The target was an NAD(P)-binding domain-containing protein from Clostridium.

Target sequence: MKIAILGANGNVGSVLVEEALSRGYEVLALVRDKSNYNAKVGVEVKEVDALNKDTLVNGFKDIKIAVSAFGPKAGSENDLVVVTRNLIDAAKEAKVDRFLAIGGAGSLFVSEDVTLANSGLLPEEWLPVVNAHVEVLNVIKNETDLNWTVLRPSSFFESGERTGKFKIGTDYLLVDSEGKSHISFQDYAVALFDEIDKGEFIKKAFTVGY

Starting binder sequence: SKLQELVEELREAVKEDSPESKERVAELLEEIKEERKKTDDDEFRQQVFQEIVELSQQNPSVKEEFKKAFAEIFGNNN

This is the structural model for those sequences.
Amino acid sequence: MKIAILGANGNVGSVLVEEALSRGYEVLALVRDKSNYNAKVGVEVKEVDALNKDTLVNGFKDIKIAVSAFGPKAGSENDLVVVTRNLIDAAKEAKVDRFLAIGGAGSLFVSEDVTLANSGLLPEEWLPVVNAHVEVLNVIKNETDLNWTVLRPSSFFESGERTGKFKIGTDYLLVDSEGKSHISFQDYAVALFDEIDKGEFIKKAFTVGY
Amino acid sequence: SKLQELVEELREAVKEDSPESKERVAELLEEIKEERKKTDDDEFRQQVFQEIVELSQQNPSVKEEFKKAFAEIFGNNN
């Protein structure tokens, strides 16, 4: 079974590719510039421009499961919203069965009526990308004709170990015994592919953390 | 419990707008961080985290003490 992964050459996207291969999926890597991408066995590569919807429609041809690990460049965080709208439209046109996106932690509640993004607790220089991810979820959650899922990581999200041991949540930011909100890229990928296999959060967002 | 006592002390400390209360808030947040490590009840830890967030919203004059305490929680660029 082949899964399309947009942003397969990025820090998270490359980990998603490894997890997909380890589970026996074939991968279609959708990248901006394939001359800079070294495909492994089991990985086919196509060039797409995520800001150009027609390239995404072509990239999703014959794809049943699509994952977006698109990351906007600093100063162009609004591209995340534009790309998300293009991905939704392209996924519907190509008749993709499942669409999964990497979310951001900003829309998670940190208390009953306070989201992380609205808490006043984040540095202001982080707010452009944080708010872009909040808007992405707002756009996606209104979609009724696509089986979407958004997995929001914990606040501290970086390369680490693949342990298979983590907590799943829905609406609230998860924190560990030391008060840190974190998850490795590797365990995030485990949680994402577990959801691809189980289908427990169709048309829903969820989160993962230690 | 000791953790519940610390949270109640924090609740009282955030009611005031003095240099002494700012220093006390910073001390209590550090003590709470260390005391949380001794608890193995995840639901209780999450409840305490949420209560501390609620307290951080109540008094603007101590907001910076909370931001400093939460900097270690939220990482570089979540």

All structures and binding outcomes here were computed, and none was checked by experiment.

The first step changed the binder by p.Gln46Met, p.Glu54Gln, p.Phe70His and p.Phe74Met, and predicted affinity fell sharply. Originally, Gln46 had hydrogen-bonded to the backbone of target Val175, Glu54 had touched target Ser111, and both phenylalanines had rested on target Leu121, with Phe74 also reaching Leu116, Leu122, Ser155 and Leu173. The variant could not be placed reliably, so no single change could be blamed. The starting design remained the current lead.

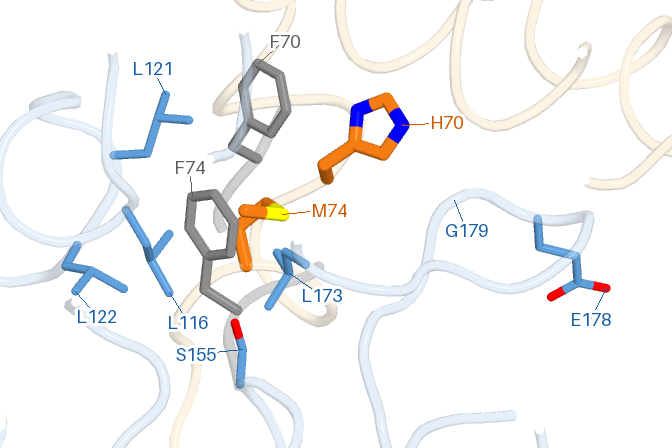
Binder changes p.Phe74Met and p.Phe70His near target Leu116, Leu121 and Leu122, with old side chains gray, new ones orange and target residues blue. Each close-up shows one of several predicted models, with close polar atoms joined by dashes; the text follows the consensus of the predictions, so the two can differ.

Combining p.Gln50Met with p.Lys63Met left predicted affinity about level. Met50 lay against target Ser111 and Tyr172, as glutamine had. Met63 lost lysine's hydrogen bond to the backbone of target Ser119, while binder Gln46 gained one to target Leu173, perhaps compensating. Neither change was kept.

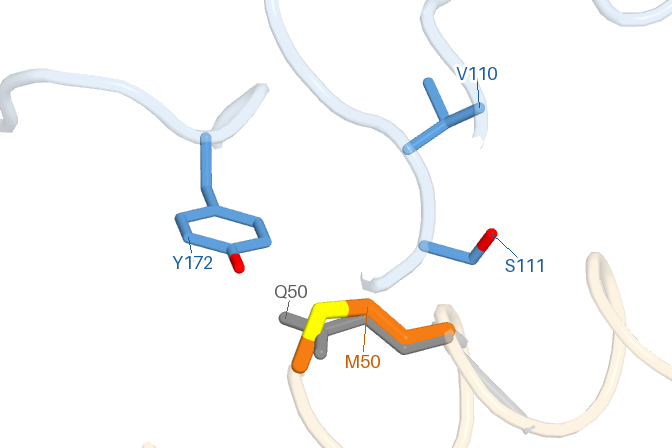
Binder p.Gln50Met beside target Val110, Ser111 and Tyr172.

With p.Arg36Tyr and p.Gln50Met, predicted affinity increased. Arg36 in helix 2 had only grazed the target, whereas the flat tyrosine ring settled against the target loop at Ser177, Glu178 and Gly179. Met50 and Gln46 behaved as in the preceding step, making tyrosine the likelier contributor. This became the current lead.

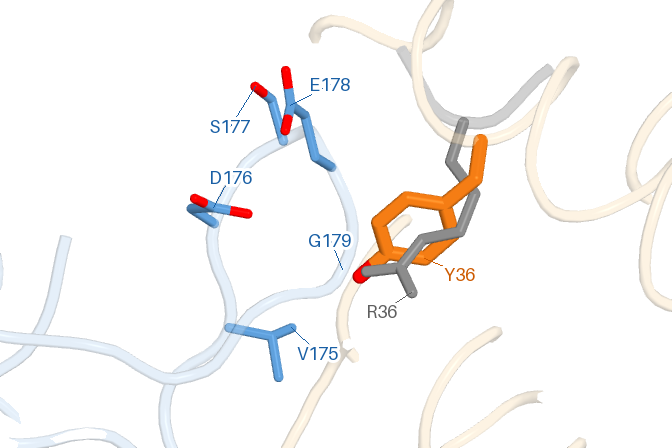
Binder p.Arg36Tyr along the target loop from Val175 to Gly179.

The pair p.Gln46Val and p.Lys63Arg was predicted to weaken binding greatly. Gln46 and Lys63 had hydrogen-bonded to the target backbone at Leu173 and Ser119, respectively. Valine's side chain cannot form such bonds, and arginine's has a different geometry from lysine's, but without a trustworthy pose the cause stayed open.

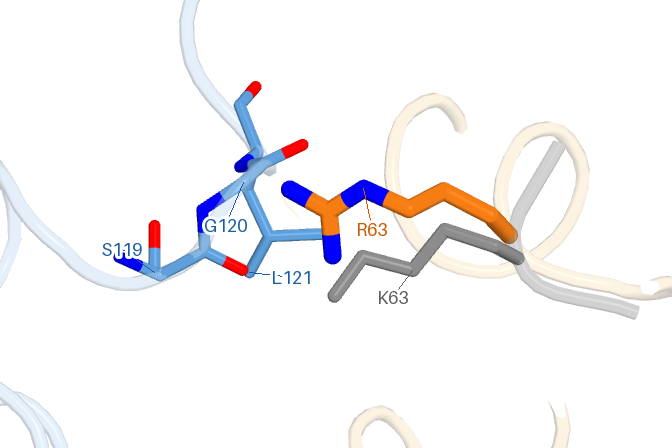
Binder p.Lys63Arg, overlaid on the earlier pose, near target Ser119, Gly120 and Leu121.

Next came p.Tyr36Leu and p.Phe74Trp, which gave a poorer predicted binder. Leu36 merely brushed target Ser177, giving up most of tyrosine's coverage. Trp74 retained the target's Leu116, Leu121 and Leu122 and hydrogen-bonded to the Leu121 backbone, but lost Ser155 and Leu173. Either loss could have mattered.

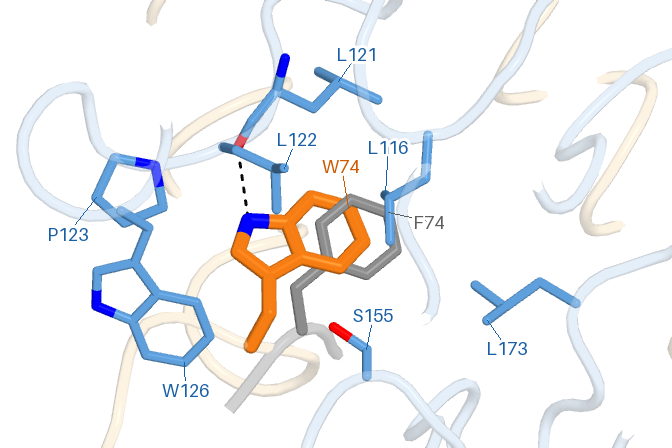
Binder p.Phe74Trp among target Leu116, Leu121, Leu122 and Leu173.

Two binder loop changes, p.Asn59Tyr and p.Asn76Tyr, were computed to be strongly unfavorable. Position 59 had no lasting target contact in either form, and Tyr76 leaned on target Trp126 as asparagine had. Binder Lys63 lost its packing against target Gly120, which hardly explained so large a drop.

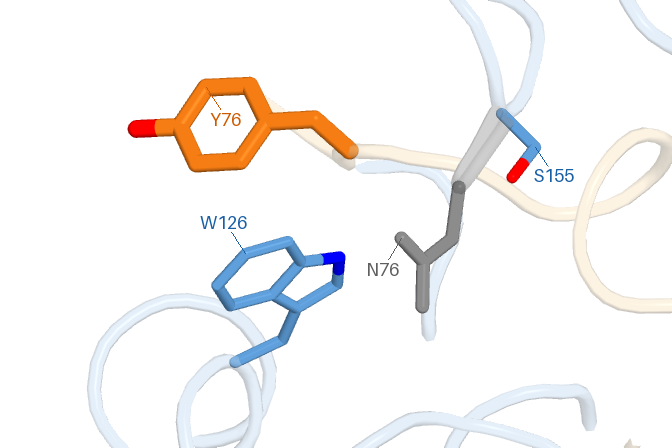
Binder p.Asn76Tyr near target Trp126 and Ser155, with the old binder overlaid on the new pose.

The changes p.Asp42Glu and p.Asn76Leu were predicted to be helpful. Glu42 in helix 3, one methylene longer than aspartate, formed a salt bridge with target Lys167. Position 76 left target Trp126 and hydrogen-bonded through its backbone to target Ser155, a role binder Phe74 gave up, suggesting that the binder's tail had shifted. Binder Gln57 gained packing on target Ser119, while Gln46 lost its hydrogen bond and Phe49 its contact with target Val110. Both changes entered the current lead.

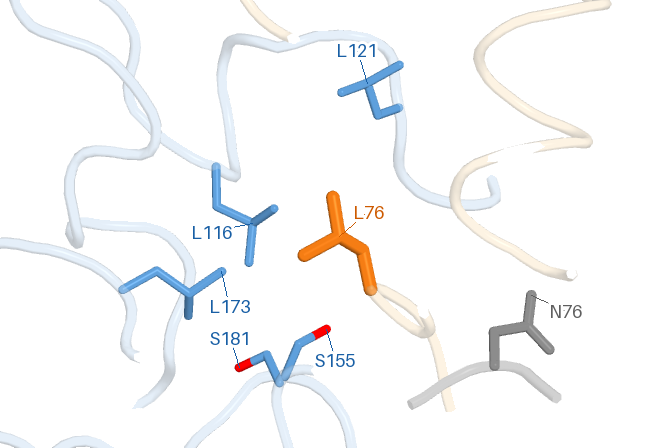
Binder p.Asn76Leu near target Leu116, Ser155 and Leu173, with the old binder overlaid on the new pose.

Adding p.Lys33Leu and p.Met50His was predicted to strengthen binding. Position 33 stayed at the fringe, close to target Glu178. His50 kept the target's Ser111 and Tyr172 and added Val110, so a compact polar ring seemed to suit this partly polar patch. Elsewhere, binder Tyr36 gained a hydrogen bond to the backbone of target Asp176, Phe49 regained target Val110, and Asn77 met target Phe156. The pair was carried forward.

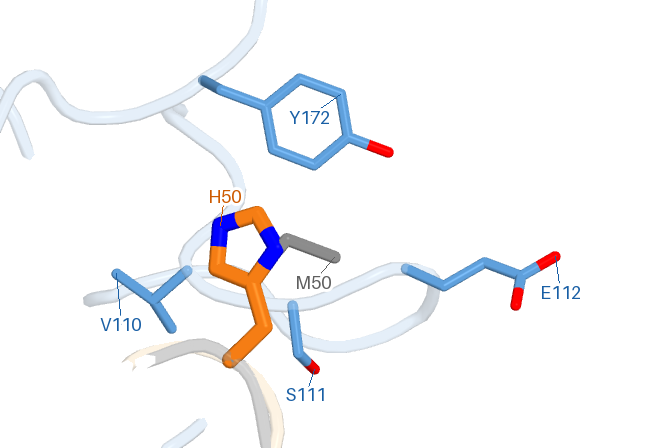
Binder p.Met50His beside target Val110, Ser111 and Tyr172.

A step with p.Lys37Arg, p.Ile73Leu, p.Phe74Trp and p.Asn78Gln produced a better predicted binder. Arg37 preserved lysine's salt bridge to target Glu178 and also hydrogen-bonded to its backbone, as a guanidinium group's several donors allow. Gln78 reached target Trp126 and Phe156, although Asn77 lost the latter. Leu73 made no stable contact, and position 74, by now away from the target leucines, only skimmed target Gly179 and Lys180. The contacts pointed to Arg37 and Gln78 without isolating either, and all four changes joined the current lead.

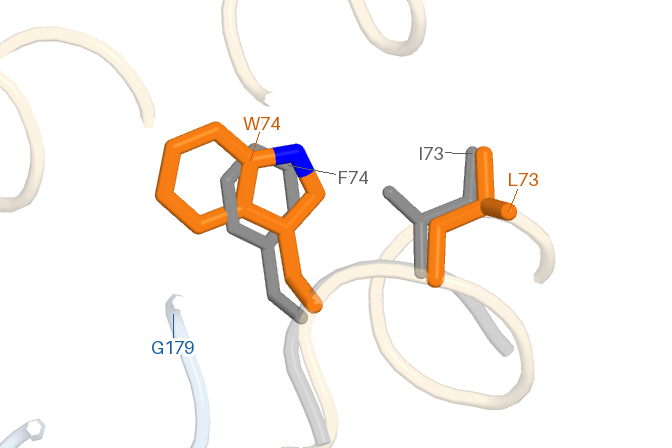
Binder p.Phe74Trp and p.Ile73Leu near target Gly179.

After p.Tyr36Gln and p.Trp74Lys, predicted affinity decreased steeply, and no dependable pose emerged. Tyr36 had been engaged with target Asp176, Ser177 and Gly179, while Trp74 had been peripheral. Losing the ring at position 36 was a plausible cause, consistent with the earlier leucine variant, though both steps also altered position 74.

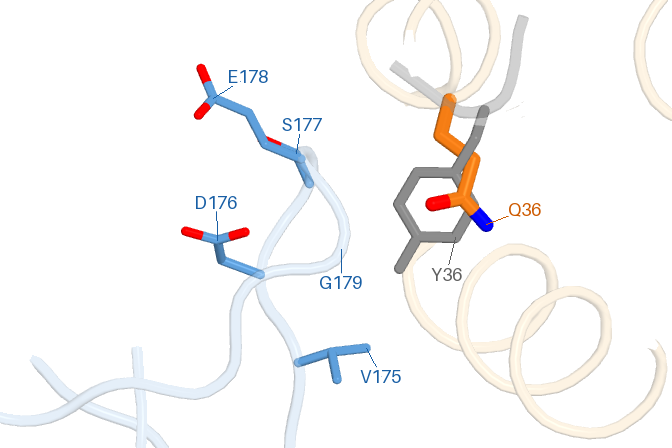
Binder p.Tyr36Gln by target Asp176, Ser177 and Gly179.

Together, p.Arg37Tyr, p.Glu42Phe, p.Val53Leu and p.Leu76Phe were predicted to be very harmful. The first two removed the charges that had paired with target Glu178 and Lys167. The others added bulk where Val53 had fitted against target Val110, Ser111 and Val114, and where Leu76 had met target Ser155. The modelled placement was too uncertain to separate these effects.

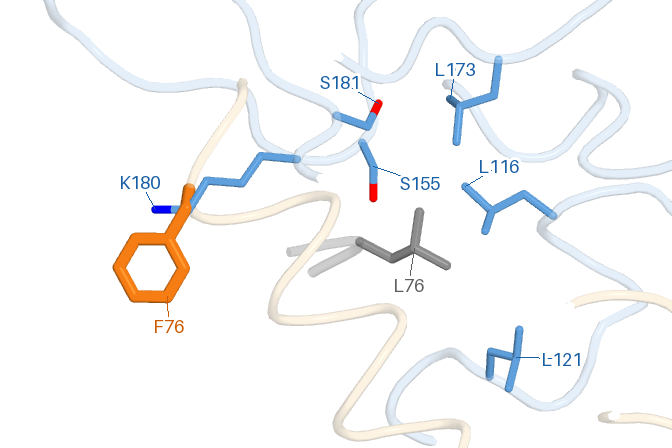
Binder p.Leu76Phe, overlaid on the earlier pose, near target Leu116, Ser155 and Leu173.

The combination of p.Glu54Asp and p.Asn59Gln was predicted to be harmless, though no improvement. The shorter Asp54 kept glutamate's hydrogen bond to target Ser111 while losing the packing, and position 59 remained outside the interface. The current lead stood.

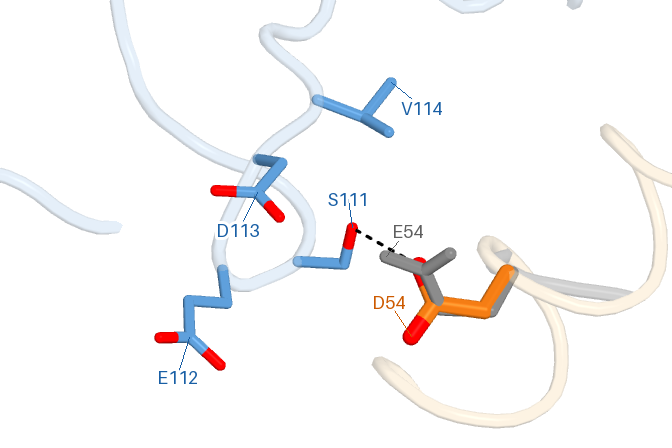
Binder p.Glu54Asp next to target Ser111 and Glu112.

When p.Glu54Asp was paired with p.Phe66Leu, predicted affinity decreased. Asp54 again held target Ser111. Leu66 in helix 4 packed more closely on target Leu121 than phenylalanine had, yet binder Lys63 lost target Ser119 and Gly120, and Gln78 lost target Phe156. Since Asp54 had just been tolerated, Leu66 was the likelier cause, possibly by altering how helix 4 sat.

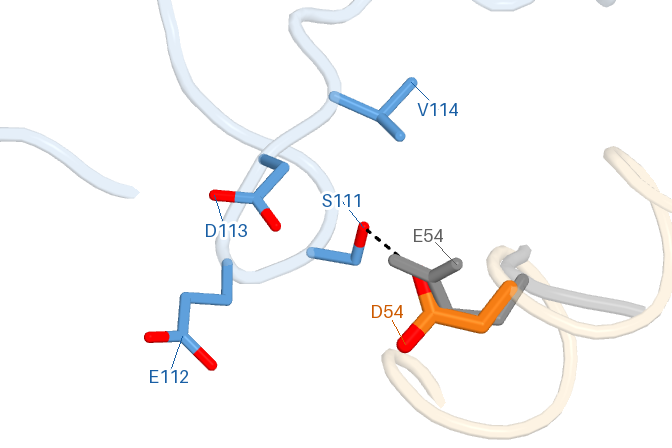
Binder p.Glu54Asp by the target stretch from Ser111 to Val114.

The set p.Leu33Pro, p.Arg37His, p.Glu42Asp and p.Phe49Tyr was computed to be unfavorable. His37 still touched target Glu178 but without the salt bridge or hydrogen bond, and Asp42 fell short of target Lys167. Tyr49 kept target Val175 but traded Val110 for Gly179. Pro33 made no stable contact and may have strained helix 2, where Tyr36 lost its bond to target Asp176.

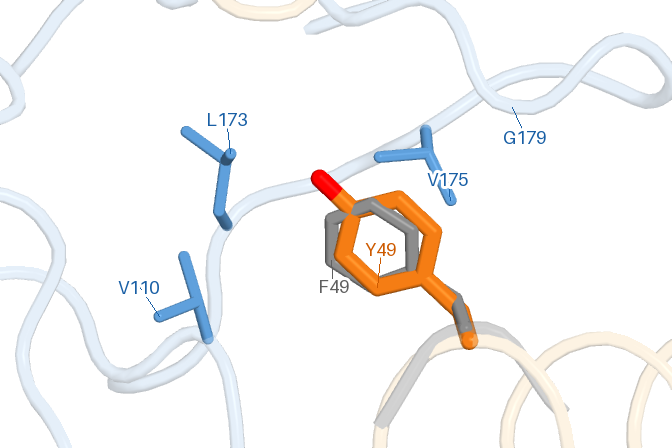
Binder p.Phe49Tyr among target Val110, Val175 and Gly179.

Introducing p.Glu42Arg, p.Phe49Gln, p.Trp74Tyr and p.Asn77Ser gave a far poorer predicted binder, with no credible pose. Arg42 put a positive charge where glutamate had faced target Lys167, and Gln49 replaced a hydrophobic ring that had covered target Val110 and Val175. Both seemed likely liabilities, although Asn77 had also touched target Pro123 and Trp126, and the marginal position 74 could not be excluded.

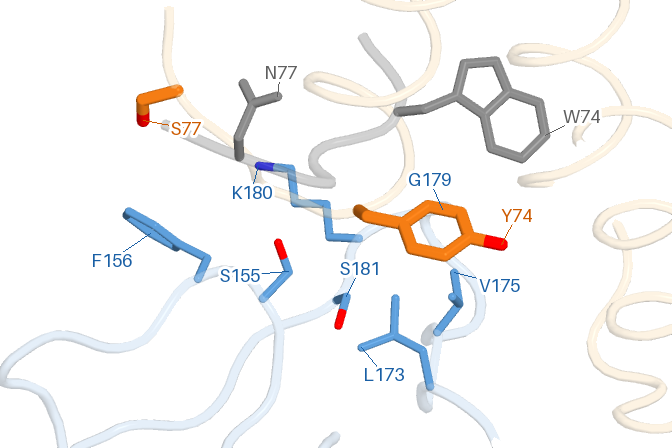
Binder p.Trp74Tyr and p.Asn77Ser, overlaid on the earlier pose, near target Ser155, Phe156 and Lys180.

Trimming two side chains by p.Val48Ala and p.Phe70Leu was predicted to weaken binding severely. Position 48 lay off the interface, and Leu70 still contacted target Leu121. The losses appeared elsewhere: binder Arg37 lost its bond to the backbone of target Glu178, Phe49 lost target Val110, and Gln78 lost target Phe156. The smaller residues may have loosened the binder's own helix packing.

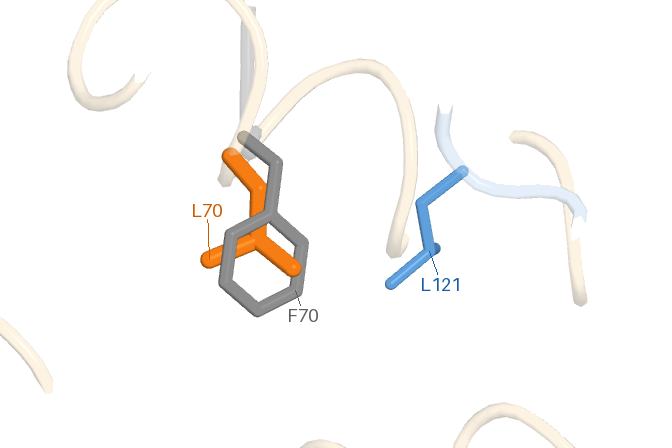
Binder p.Phe70Leu against target Leu121.

With p.Lys63Ile and p.Phe66Leu, predicted affinity dropped a long way. Ile63 could not reproduce lysine's hydrogen bond to target Ser119 and also left Gly120, while Leu66 this time had no lasting contact. Because Met63 had earlier shed that bond with little net effect, its loss alone was probably not the whole explanation, and Leu66 was again suspect.

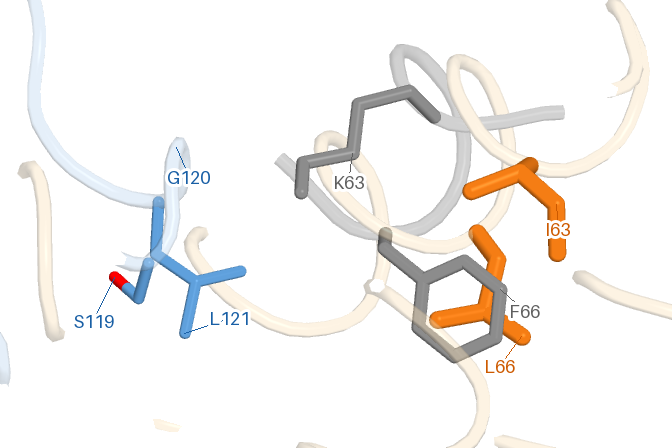
Binder p.Lys63Ile and p.Phe66Leu near target Ser119, Gly120 and Leu121.

Restoring two starting residues by p.Arg37Lys and p.His50Gln was predicted to be harmful. Lys37 only packed against target Glu178, without the salt bridge or backbone bond. Gln50 kept target Ser111 and Tyr172 but lost Val110. Binder Phe49 and Val53 also lost target Val110 and Val114, respectively, and a new contact between Trp74 and target Leu121 apparently did not compensate.

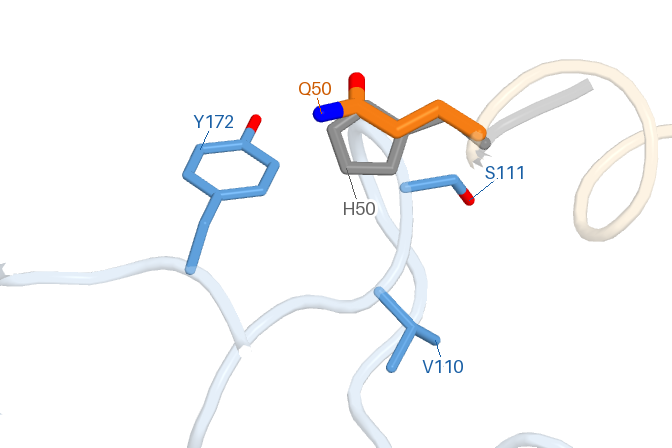
Binder p.His50Gln beside target Val110, Ser111 and Tyr172.

The best design was therefore the current lead from the ninth step, a far better predicted binder than the start, with a confidently modelled interface. It carried p.Lys33Leu, p.Arg36Tyr, p.Lys37Arg, p.Asp42Glu, p.Gln50His, p.Ile73Leu, p.Phe74Trp, p.Asn76Leu and p.Asn78Gln.

Final binder sequence: SKLQELVEELREAVKEDSPESKERVAELLEEILEEYRKTDDEEFRQQVFHEIVELSQQNPSVKEEFKKAFAELWGLNQ

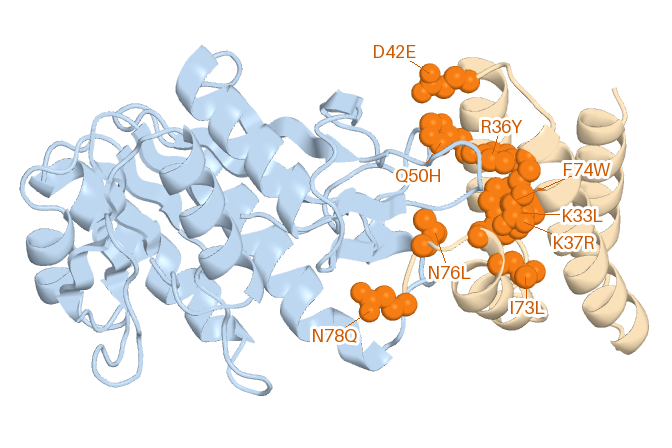
The final complex, with the target pale blue, the binder pale orange and side chains that differ from the start as orange spheres.

Overall, the predictions favored an aromatic Tyr36 along the target's Asp176 to Gly179 loop, supported by long, complementary charges: Arg37 for target Glu178 and Glu42 for target Lys167. On helix 3, they favored hydrophobic Phe49 and Val53 with the His50 ring around target Val110, and either acid at position 54 for target Ser111. Binder Gln57 and Lys63 supplied hydrogen bonds to the backbone of target Ser119, Phe70 covered target Leu121, and the tail lay along target Ser181, Ser155, Trp126 and Phe156.

The predictions disfavored designs that removed the ring at binder position 36, shortened or reversed the paired charges, made position 49 polar, placed an aromatic residue at 76, or shrank Phe66 or Phe70. Because changes always came in groups, each preference remained an inference.